Designing a minibinder against a Campylobacterales Nudix hydrolase domain-containing protein

Target sequence: MASLVKAYGIVPYYVKGDDIKILLCKSVASKDRWGCLKGTKTRNETAYECAKREFFEESSISVDVALFEEYFEQLNDDKDVGVWLVNFKNIENIEKYFINDTLKEQYLSWENSKVKFFSLNNLPKIKKKQQDLINEIKDFLKSKNLHH

Starting binder: DEKYKLKMKIAKPDGQLIVRFYSPALNTEIFVVFKSSEDELIKKVKKIHEKADKKVQKNEGDDEKIKEVIDEMVEDLKELAKEYGAIEFRRKIR

Computed backbone of the complex, before any changes:
């Protein structure tokens, strides 16, 4: 059953050679688990608008909803999580926000201690309520890249 | 004490000025986006922050007074937003 609480976000990815990396965040409240940049939807916005707004609030990066690709979700008892993939090659000057795959400190929300790209072959510990979601994204991106 | 410091960071993406304030004592973030990033605006934001930060520290341990200080800072930022134009203004409790 879907939860009454719904959170939406964006999972950016990029491809470099045979490697695929996705952007994850570690909140200040979390000891060692990472998750998606997302937040709870408000009454006066669409899920797309929520994902864009929450991503901007957490990263300072504005992503046009026209760039949203495949959608993935995980239904949990207390909160449903839905995210769109975005290929960061489609965003001009995106590299200015990052150093060594890590979001520069000035762009980082106070909610998060770190925002970083991880190779799909070396993902960090994921929050339990997002583990299945990230596994599906990993499988999809690896399958997509093999048929590229 | 880090709990009673009012934190601030500034970013200037794409001609905008993004300012984030955080009060650990109240677990409260204030997020403001101005349409421009000119030096005079930045100086005014820094002065507003410095004034509020000193007042928060003076009221260490008094959450009600700290909330009053944050409310005053928000009003100062709203006046600045009227002068320079703001795209977004949000207050969040974490």
């Amino acid at each position: 059953m879907a939860s009454l609480v719904k959170a939406y976000g964006i999972v950016p990815y990029y491809v470099k050679g045979d490697d695929i990396k996705i952007l994850l965040c570690k909140s200040v409240a979390s000891k060692d688990r990472w998750g998606c940049l997302k937040g709870t939807k408000t009454r006066n916005e669409t899920a797309y608008e929520c994902a864009k707004r929450e991503f901007f609030e957490e990263s300072s990066i504005s992503v046009d909803v026209a760039l949203f690709e495949e959608y993935f979700e995980q239904l949990n008892d207390d909160k449903d999580v839905g995210v769109w993939l975005v290929n960061f090659k489609n965003i001009e000057n995106i590299e200015k926000y990052f150093i060594n795959d890590t979001l520069k400190e000035q762009y980082l929300s106070w909610e998060n201690s770190k925002v970083k790209f991880f190779s799909l072959n070396n993902l960090p510990k994921i929050k339990k309520k997002q583990q299945d979601l990230i596994n599906e994204i990993k499988d999809f991106l690896k399958s997509k890249n093999l048929h590229h | 004490d880090e709990k009673y410091k009012l934190k601030m960071k500034i970013a200037k993406p794409d001609g905008q000025l993004i300012v984030r304030f955080y009060s650990p004592a109240l677990n409260t973030e204030i997020f403001v986006v101005f349409k421009s990033s000119e030096d005079e605006l930045i100086k005014k934001v820094k002065k507003i922050h410095e004034k509020a930060d000193k007042k928060v520290q003076k009221n260490e341990g008094d959450d009600e007074k700290i909330k009053e200080v944050i409310d005053e800072m928000v009003e100062d930022l709203k006046e600045l937003a009227k002068e320079y134009g703001a795209i977004e203004f949000r207050r969040k409790i974490r």

All structures and binding effects here are computed estimates that only experiments could confirm.

1. Problem: Binder I18, on strand 2, rests against target F56 and S60. Suppose I18->S were present. Would predicted binding be poorer? Solution: Yes, poorer. Serine only grazes S60, and small contact shifts elsewhere do not compensate. The loss of nonpolar cover over F56 is the likely cost.

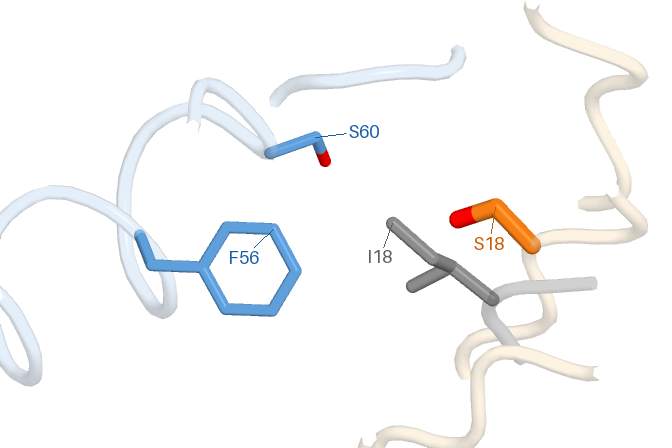
I18->S beside target F56 and S60, with the old side chain gray, the new one orange and target residues blue. Throughout, dashed lines are the polar contacts of just the one model drawn; the text follows the consensus of the predictions, so the two can differ.

2. Problem: Binder R20, on strand 2, hydrogen-bonds to target S60, E57 and W110 and lies against S109 and W110. Binder I18 touches target F56 and S60, and F31 touches F56 and E57. Keep, cut or indifferent on I18->D/R20->L/F31->I? Solution: Cut; predicted binding worsens greatly. The mutant has no reliable placement. Losing arginine's hydrogen bonds and putting a charge beside F56 could both contribute.

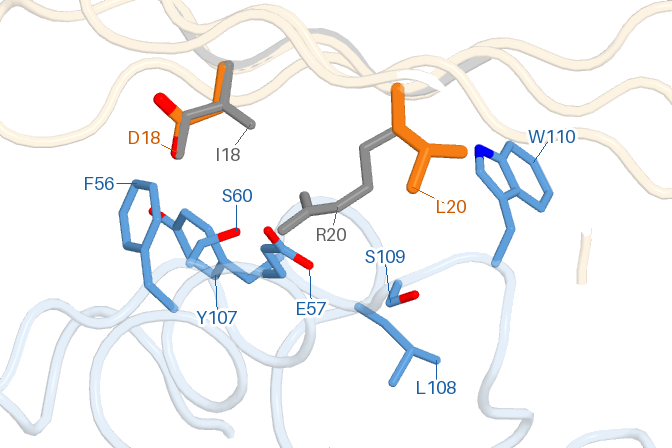
I18->D and R20->L laid onto the earlier pose, near target F56, E57, S60 and W110.

3. Problem: Binder K9, R90 and R94 form salt bridges with target E105, E57 and E111, respectively. K9 also hydrogen-bonds to the target backbone at E105 and L108. Is K9->E/R90->F/R94->Q a gain, loss or wash? Solution: A large predicted loss. The model cannot settle on a binding arrangement. Three positive charges leave an acidic surface and E9 may repel E105, though no single substitution can be blamed.

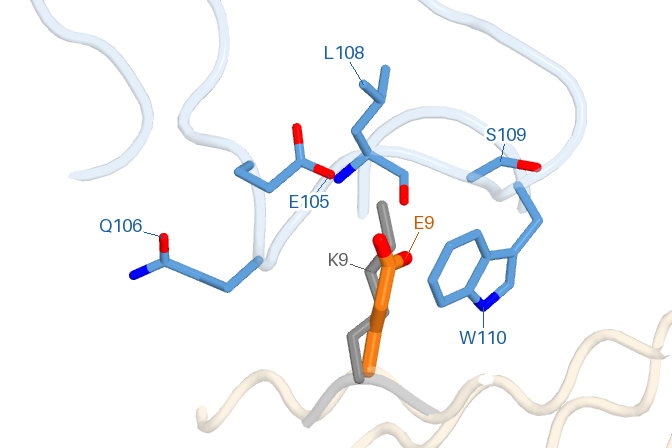
K9->E superposed on the earlier pose, near target E105, L108 and W110.

4. Problem: Binder Q16, in a loop, just brushes target F56. What is the net effect of Q16->N? Solution: Essentially none is predicted. The shorter amide makes no lasting contact, and binder K92 loses its salt bridge to target E54. Neither interaction seems to matter much.

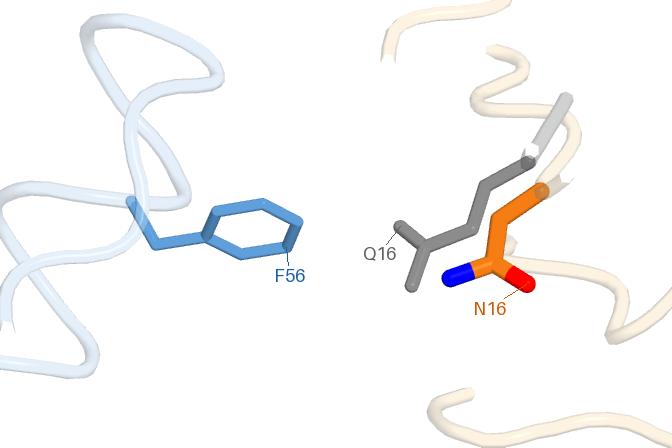
Q16->N near target F56.

5. Problem: Binder F31 lies against target F56 and E57, binder E88 sits near the like-charged E57, and binder R94 pairs with target E111. Would F31->Y/E88->K/R94->M make a poorer binder? Solution: No, it is predicted to be about as good. Y31 keeps the ring's contacts, K88 reaches F56, and M94 touches target W110 and E111. Binder R20 gains a hydrogen bond to the F56 backbone but stops leaning on W110. Gains and losses may cancel, and the working design stands.

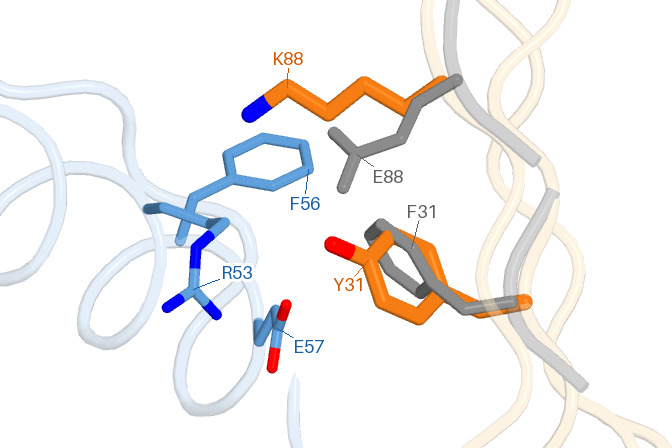
F31->Y and E88->K beside target R53, F56 and E57.

6. Problem: Binder K5 sits in a loop with no persistent target contact. What is the call on K5->R? Solution: Indifferent; predicted binding is flat. Arginine keeps the charge and likewise finds no partner. The bridge from binder K92 to target E54 again disappears without evident cost.

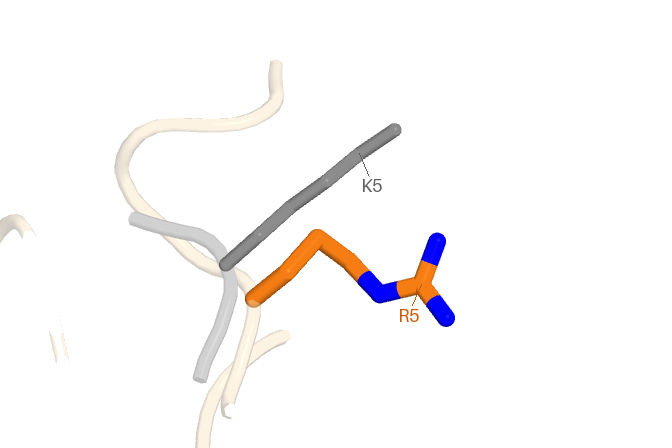
K5->R, with no target residue close enough to draw.

7. Problem: Binder A11, on strand 1, nestles against target Y107. Gain, loss or wash for A11->L? Solution: A predicted loss. The mutant's position on the target becomes uncertain, so its contacts cannot be read. Leucine is probably too bulky for a space that suits a methyl group.

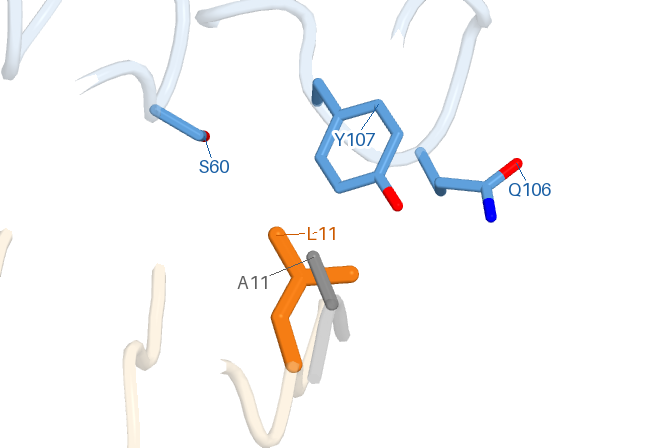
A11->L near target S60, Q106 and Y107.

8. Problem: Binder K7 lies along target W110, binder M8 grazes it, and binder R20 bonds to target E57, S60 and W110. How does K7->L/M8->I/R20->Y change binding overall? Solution: A large net loss is predicted. No dependable complex emerges. Tyrosine probably cannot reproduce arginine's spread of hydrogen bonds, although the strand 1 substitutions may also hurt.

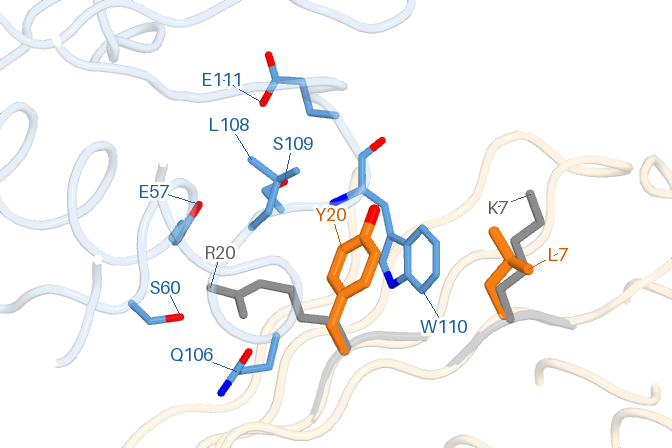
K7->L and R20->Y overlaid on the earlier pose, near target E57, S60 and W110.

9. Problem: Binder E88, on strand 4, faces the negative charge of target E57, while binder K5 and R91 have no regular target partners. Suppose K5->R/E88->H/R91->P were present. Would predicted binding be poorer? Solution: No, better, and this mutant becomes the working design. H88 fits against target R53, F56 and E57 and hydrogen-bonds to E57. Binder R20 now bonds to the backbone of target Y107 instead of W110, and binder E29 bonds to that of W110. Replacing repulsion with a hydrogen bond is a plausible reason. K5->R alone was neutral, but P91, though it touches no target residue, could share the credit.

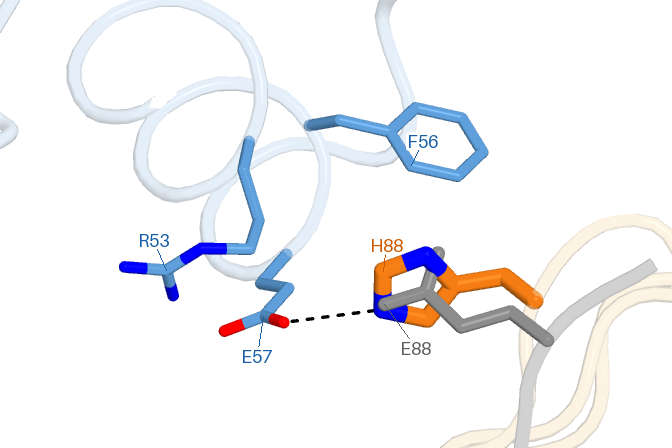
E88->H beside target R53, F56 and E57.

10. Problem: Binder A11 now touches target Q106 and Y107, binder R20 bonds to target E57, S60 and Y107, and binder F21 skims target W110. Keep, cut or indifferent on A11->L/R20->L/F21->L? Solution: Cut; predicted binding falls sharply. The mutant cannot be placed with confidence. L11 was already unfavorable alone, and removing arginine's polar tip probably adds to the damage.

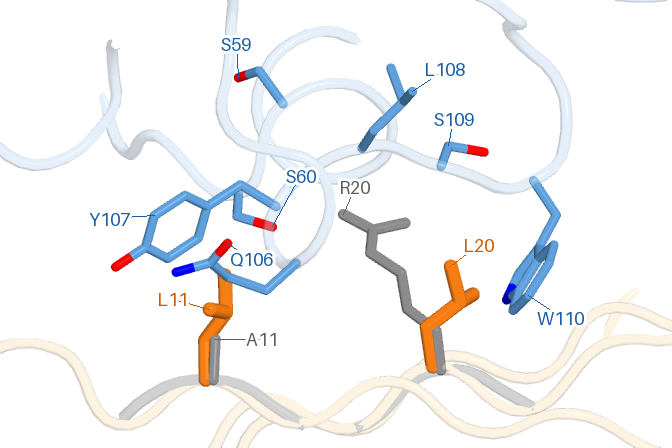
A11->L and R20->L laid onto the earlier pose, near target S60, Q106 and Y107.

11. Problem: Binder F89 and I93, both on strand 4, make no sustained contact with the target. Is F89->L/I93->V a gain, loss or wash? Solution: A predicted gain, and both substitutions join the working design. Neither smaller residue engages the target, so contacts do not explain the result. A subtle change in how the strand sits is one possibility.

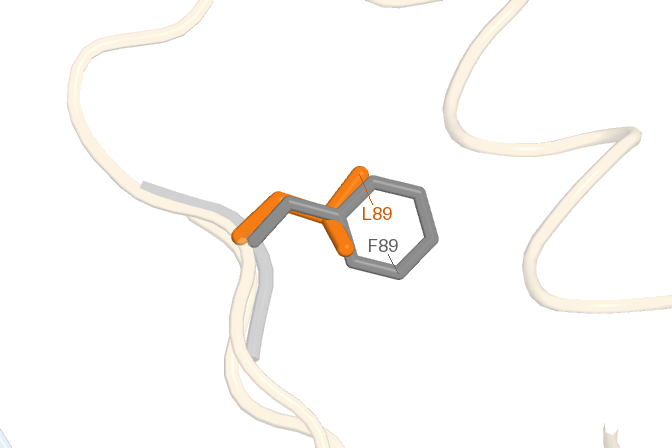
F89->L, with no target residue near enough to show.

12. Problem: Binder R20 bonds to target E57, S60 and Y107, binder F31 covers target F56 and E57, and binder R90 bridges to E57 beside target R53. What is the net effect of R20->I/F31->Y/R90->E? Solution: A large predicted loss. The model finds no convincing fit. Y31 was tolerated in mutant 5, so suspicion falls on the lost R20 bonds and on E90, which would put a negative charge near E57.

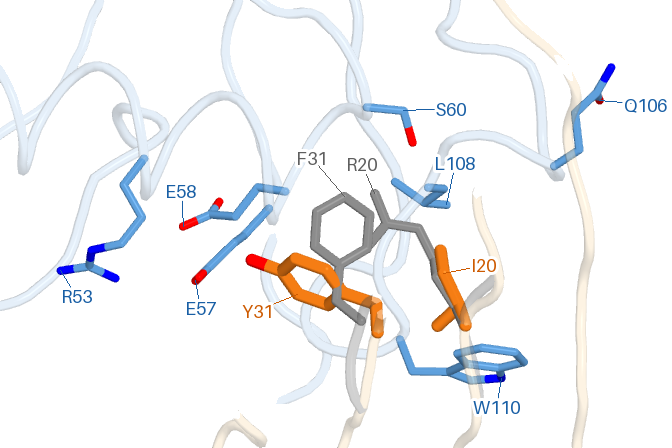
R20->I and F31->Y superposed on the earlier pose, near target R53, E57, S60 and W110.

13. Problem: Binder R94, the last residue of the chain, lies against target E111 and forms a salt bridge with it. Would R94->L make a poorer binder? Solution: No, a far better one by prediction, and it becomes the working design. Leucine gives up the bridge but contacts both target W110 and E111. Nonpolar contact with the tryptophan may be worth more than an exposed ion pair. M94 touched the same residues in the neutral mutant 5, so either leucine's shape matters or the other differences there masked a benefit.

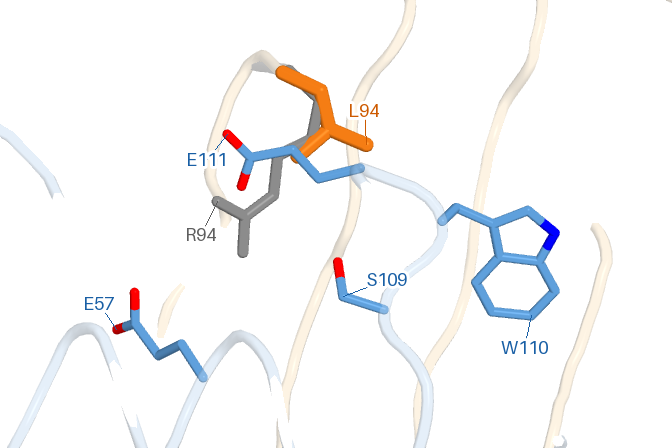
R94->L beside target W110 and E111.

14. Problem: Binder F21, on strand 2, has only a glancing contact with target W110, and binder A86, in a loop, has no steady partner. What is the call on F21->P/A86->V? Solution: Indifferent; predicted binding hardly moves, so neither is adopted. Neither new residue holds a target contact. Binder I87 reaches target F56, and binder R20 trades its packing against W110 for a backbone hydrogen bond. Both substituted positions appear peripheral.

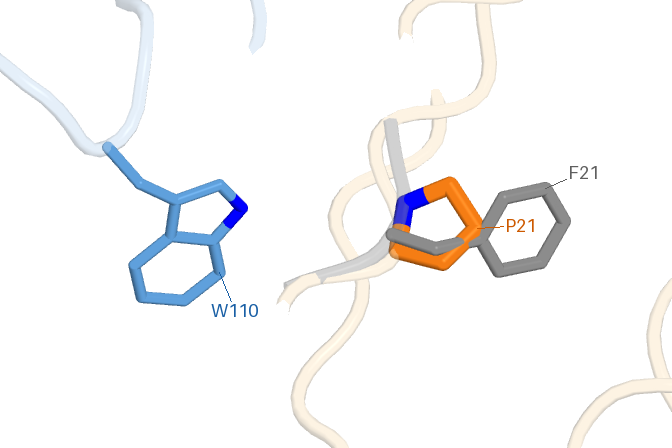
F21->P near target W110.

15. Problem: Binder A11 touches target Q106 and Y107. Binder E29, on strand 3, hydrogen-bonds to target S109 and the W110 backbone. Gain, loss or wash for A11->P/E29->D? Solution: A large predicted loss. P11 keeps alanine's contacts, but binder P13 slips off Y107, and D29 only grazes S109 and W110. Aspartate seems too short to make glutamate's hydrogen bonds, though proline may also distort strand 1.

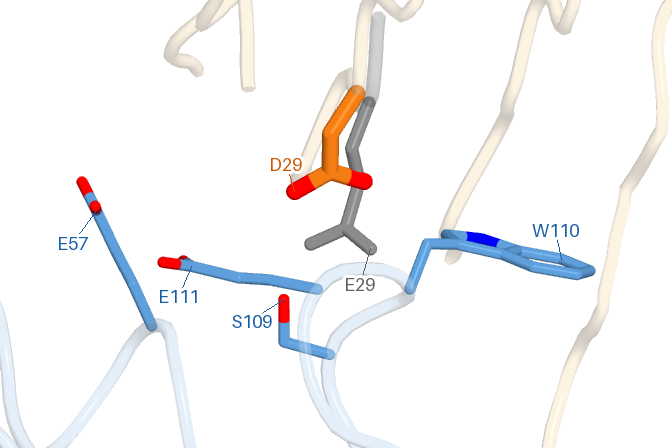
E29->D near target S109 and W110.

16. Problem: Binder K9 bonds to target E105 and L108, binder I18 now only brushes target S60, and binder R20 bonds to target E57, S60 and Y107. What does K9->M/I18->T/R20->K do to binding overall? Solution: It brings a large predicted loss. No trustworthy arrangement remains. Methionine lacks lysine's charged amine, and K20 keeps the charge but not arginine's broad hydrogen-bonding tip. The individual effects cannot be separated.

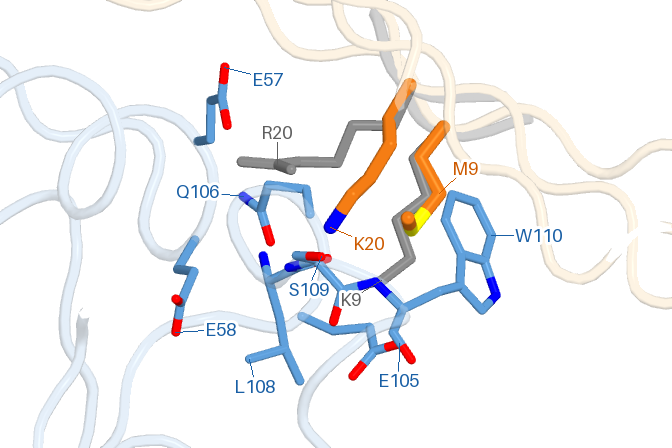
K9->M and R20->K overlaid on the earlier pose, near target E57, E105, L108 and W110.

17. Problem: Binder R20 hydrogen-bonds to target S60 and the backbones of E57 and Y107 while lying along target L108, S109 and W110. Suppose R20->L alone were present. Would predicted binding be poorer? Solution: Yes, poorer. Leucine retains only the contact with S109. This mutant isolates position 20 and suggests that arginine's reach and hydrogen bonds matter, consistent with the predicted losses in every other mutant that replaces it.

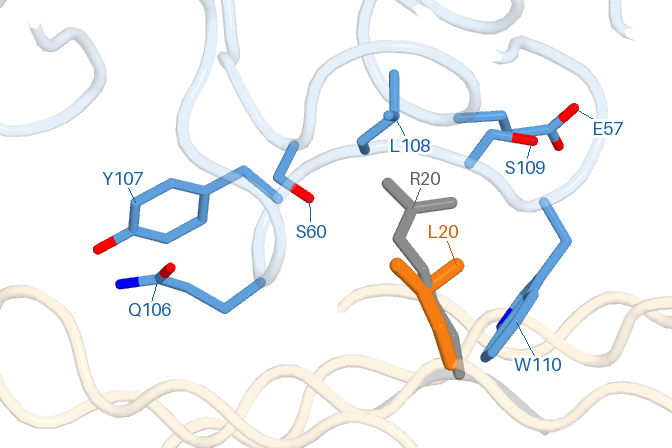
R20->L among target E57, S60, Y107, L108, S109 and W110.

The best design overall is mutant 13, carrying K5->R/E88->H/F89->L/R91->P/I93->V/R94->L. It is predicted to bind far better than the start, with a confidently modelled interface.

Final binder: DEKYRLKMKIAKPDGQLIVRFYSPALNTEIFVVFKSSEDELIKKVKKIHEKADKKVQKNEGDDEKIKEVIDEMVEDLKELAKEYGAIHLRPKVL

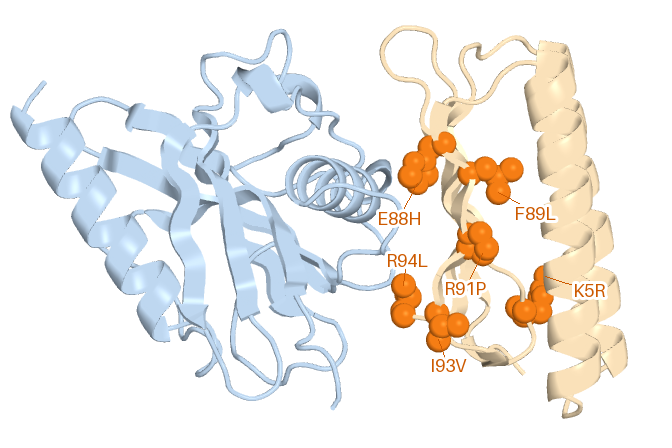
The whole final complex, with the target pale blue, the binder pale orange and side chains that differ from the start as orange spheres.

The predictions favor a binder that spans two target patches, R53 to S60 and E105 to E111, with arginine at binder position 20 hydrogen-bonding to both. Around target W110, they favor leucine at binder position 94, alongside the retained K7 and Y22. Binder K9 supplies a positive partner for target E105, and E29 has the length to bond to target S109 and W110, although neither is changed alone. Position 11 appears to need a small residue against target Y107.

On the other patch, the favored design covers target F56 with binder F31 and V33, keeps isoleucine over serine at 18, and offers target E57 the partners H88 and R90. It also carries L89 and V93, whose predicted benefit is unexplained by contacts. The predictions argue against replacing R20 or putting leucine at 11 and, less conclusively, against shortening E29 or placing acidic side chains opposite the target's glutamates.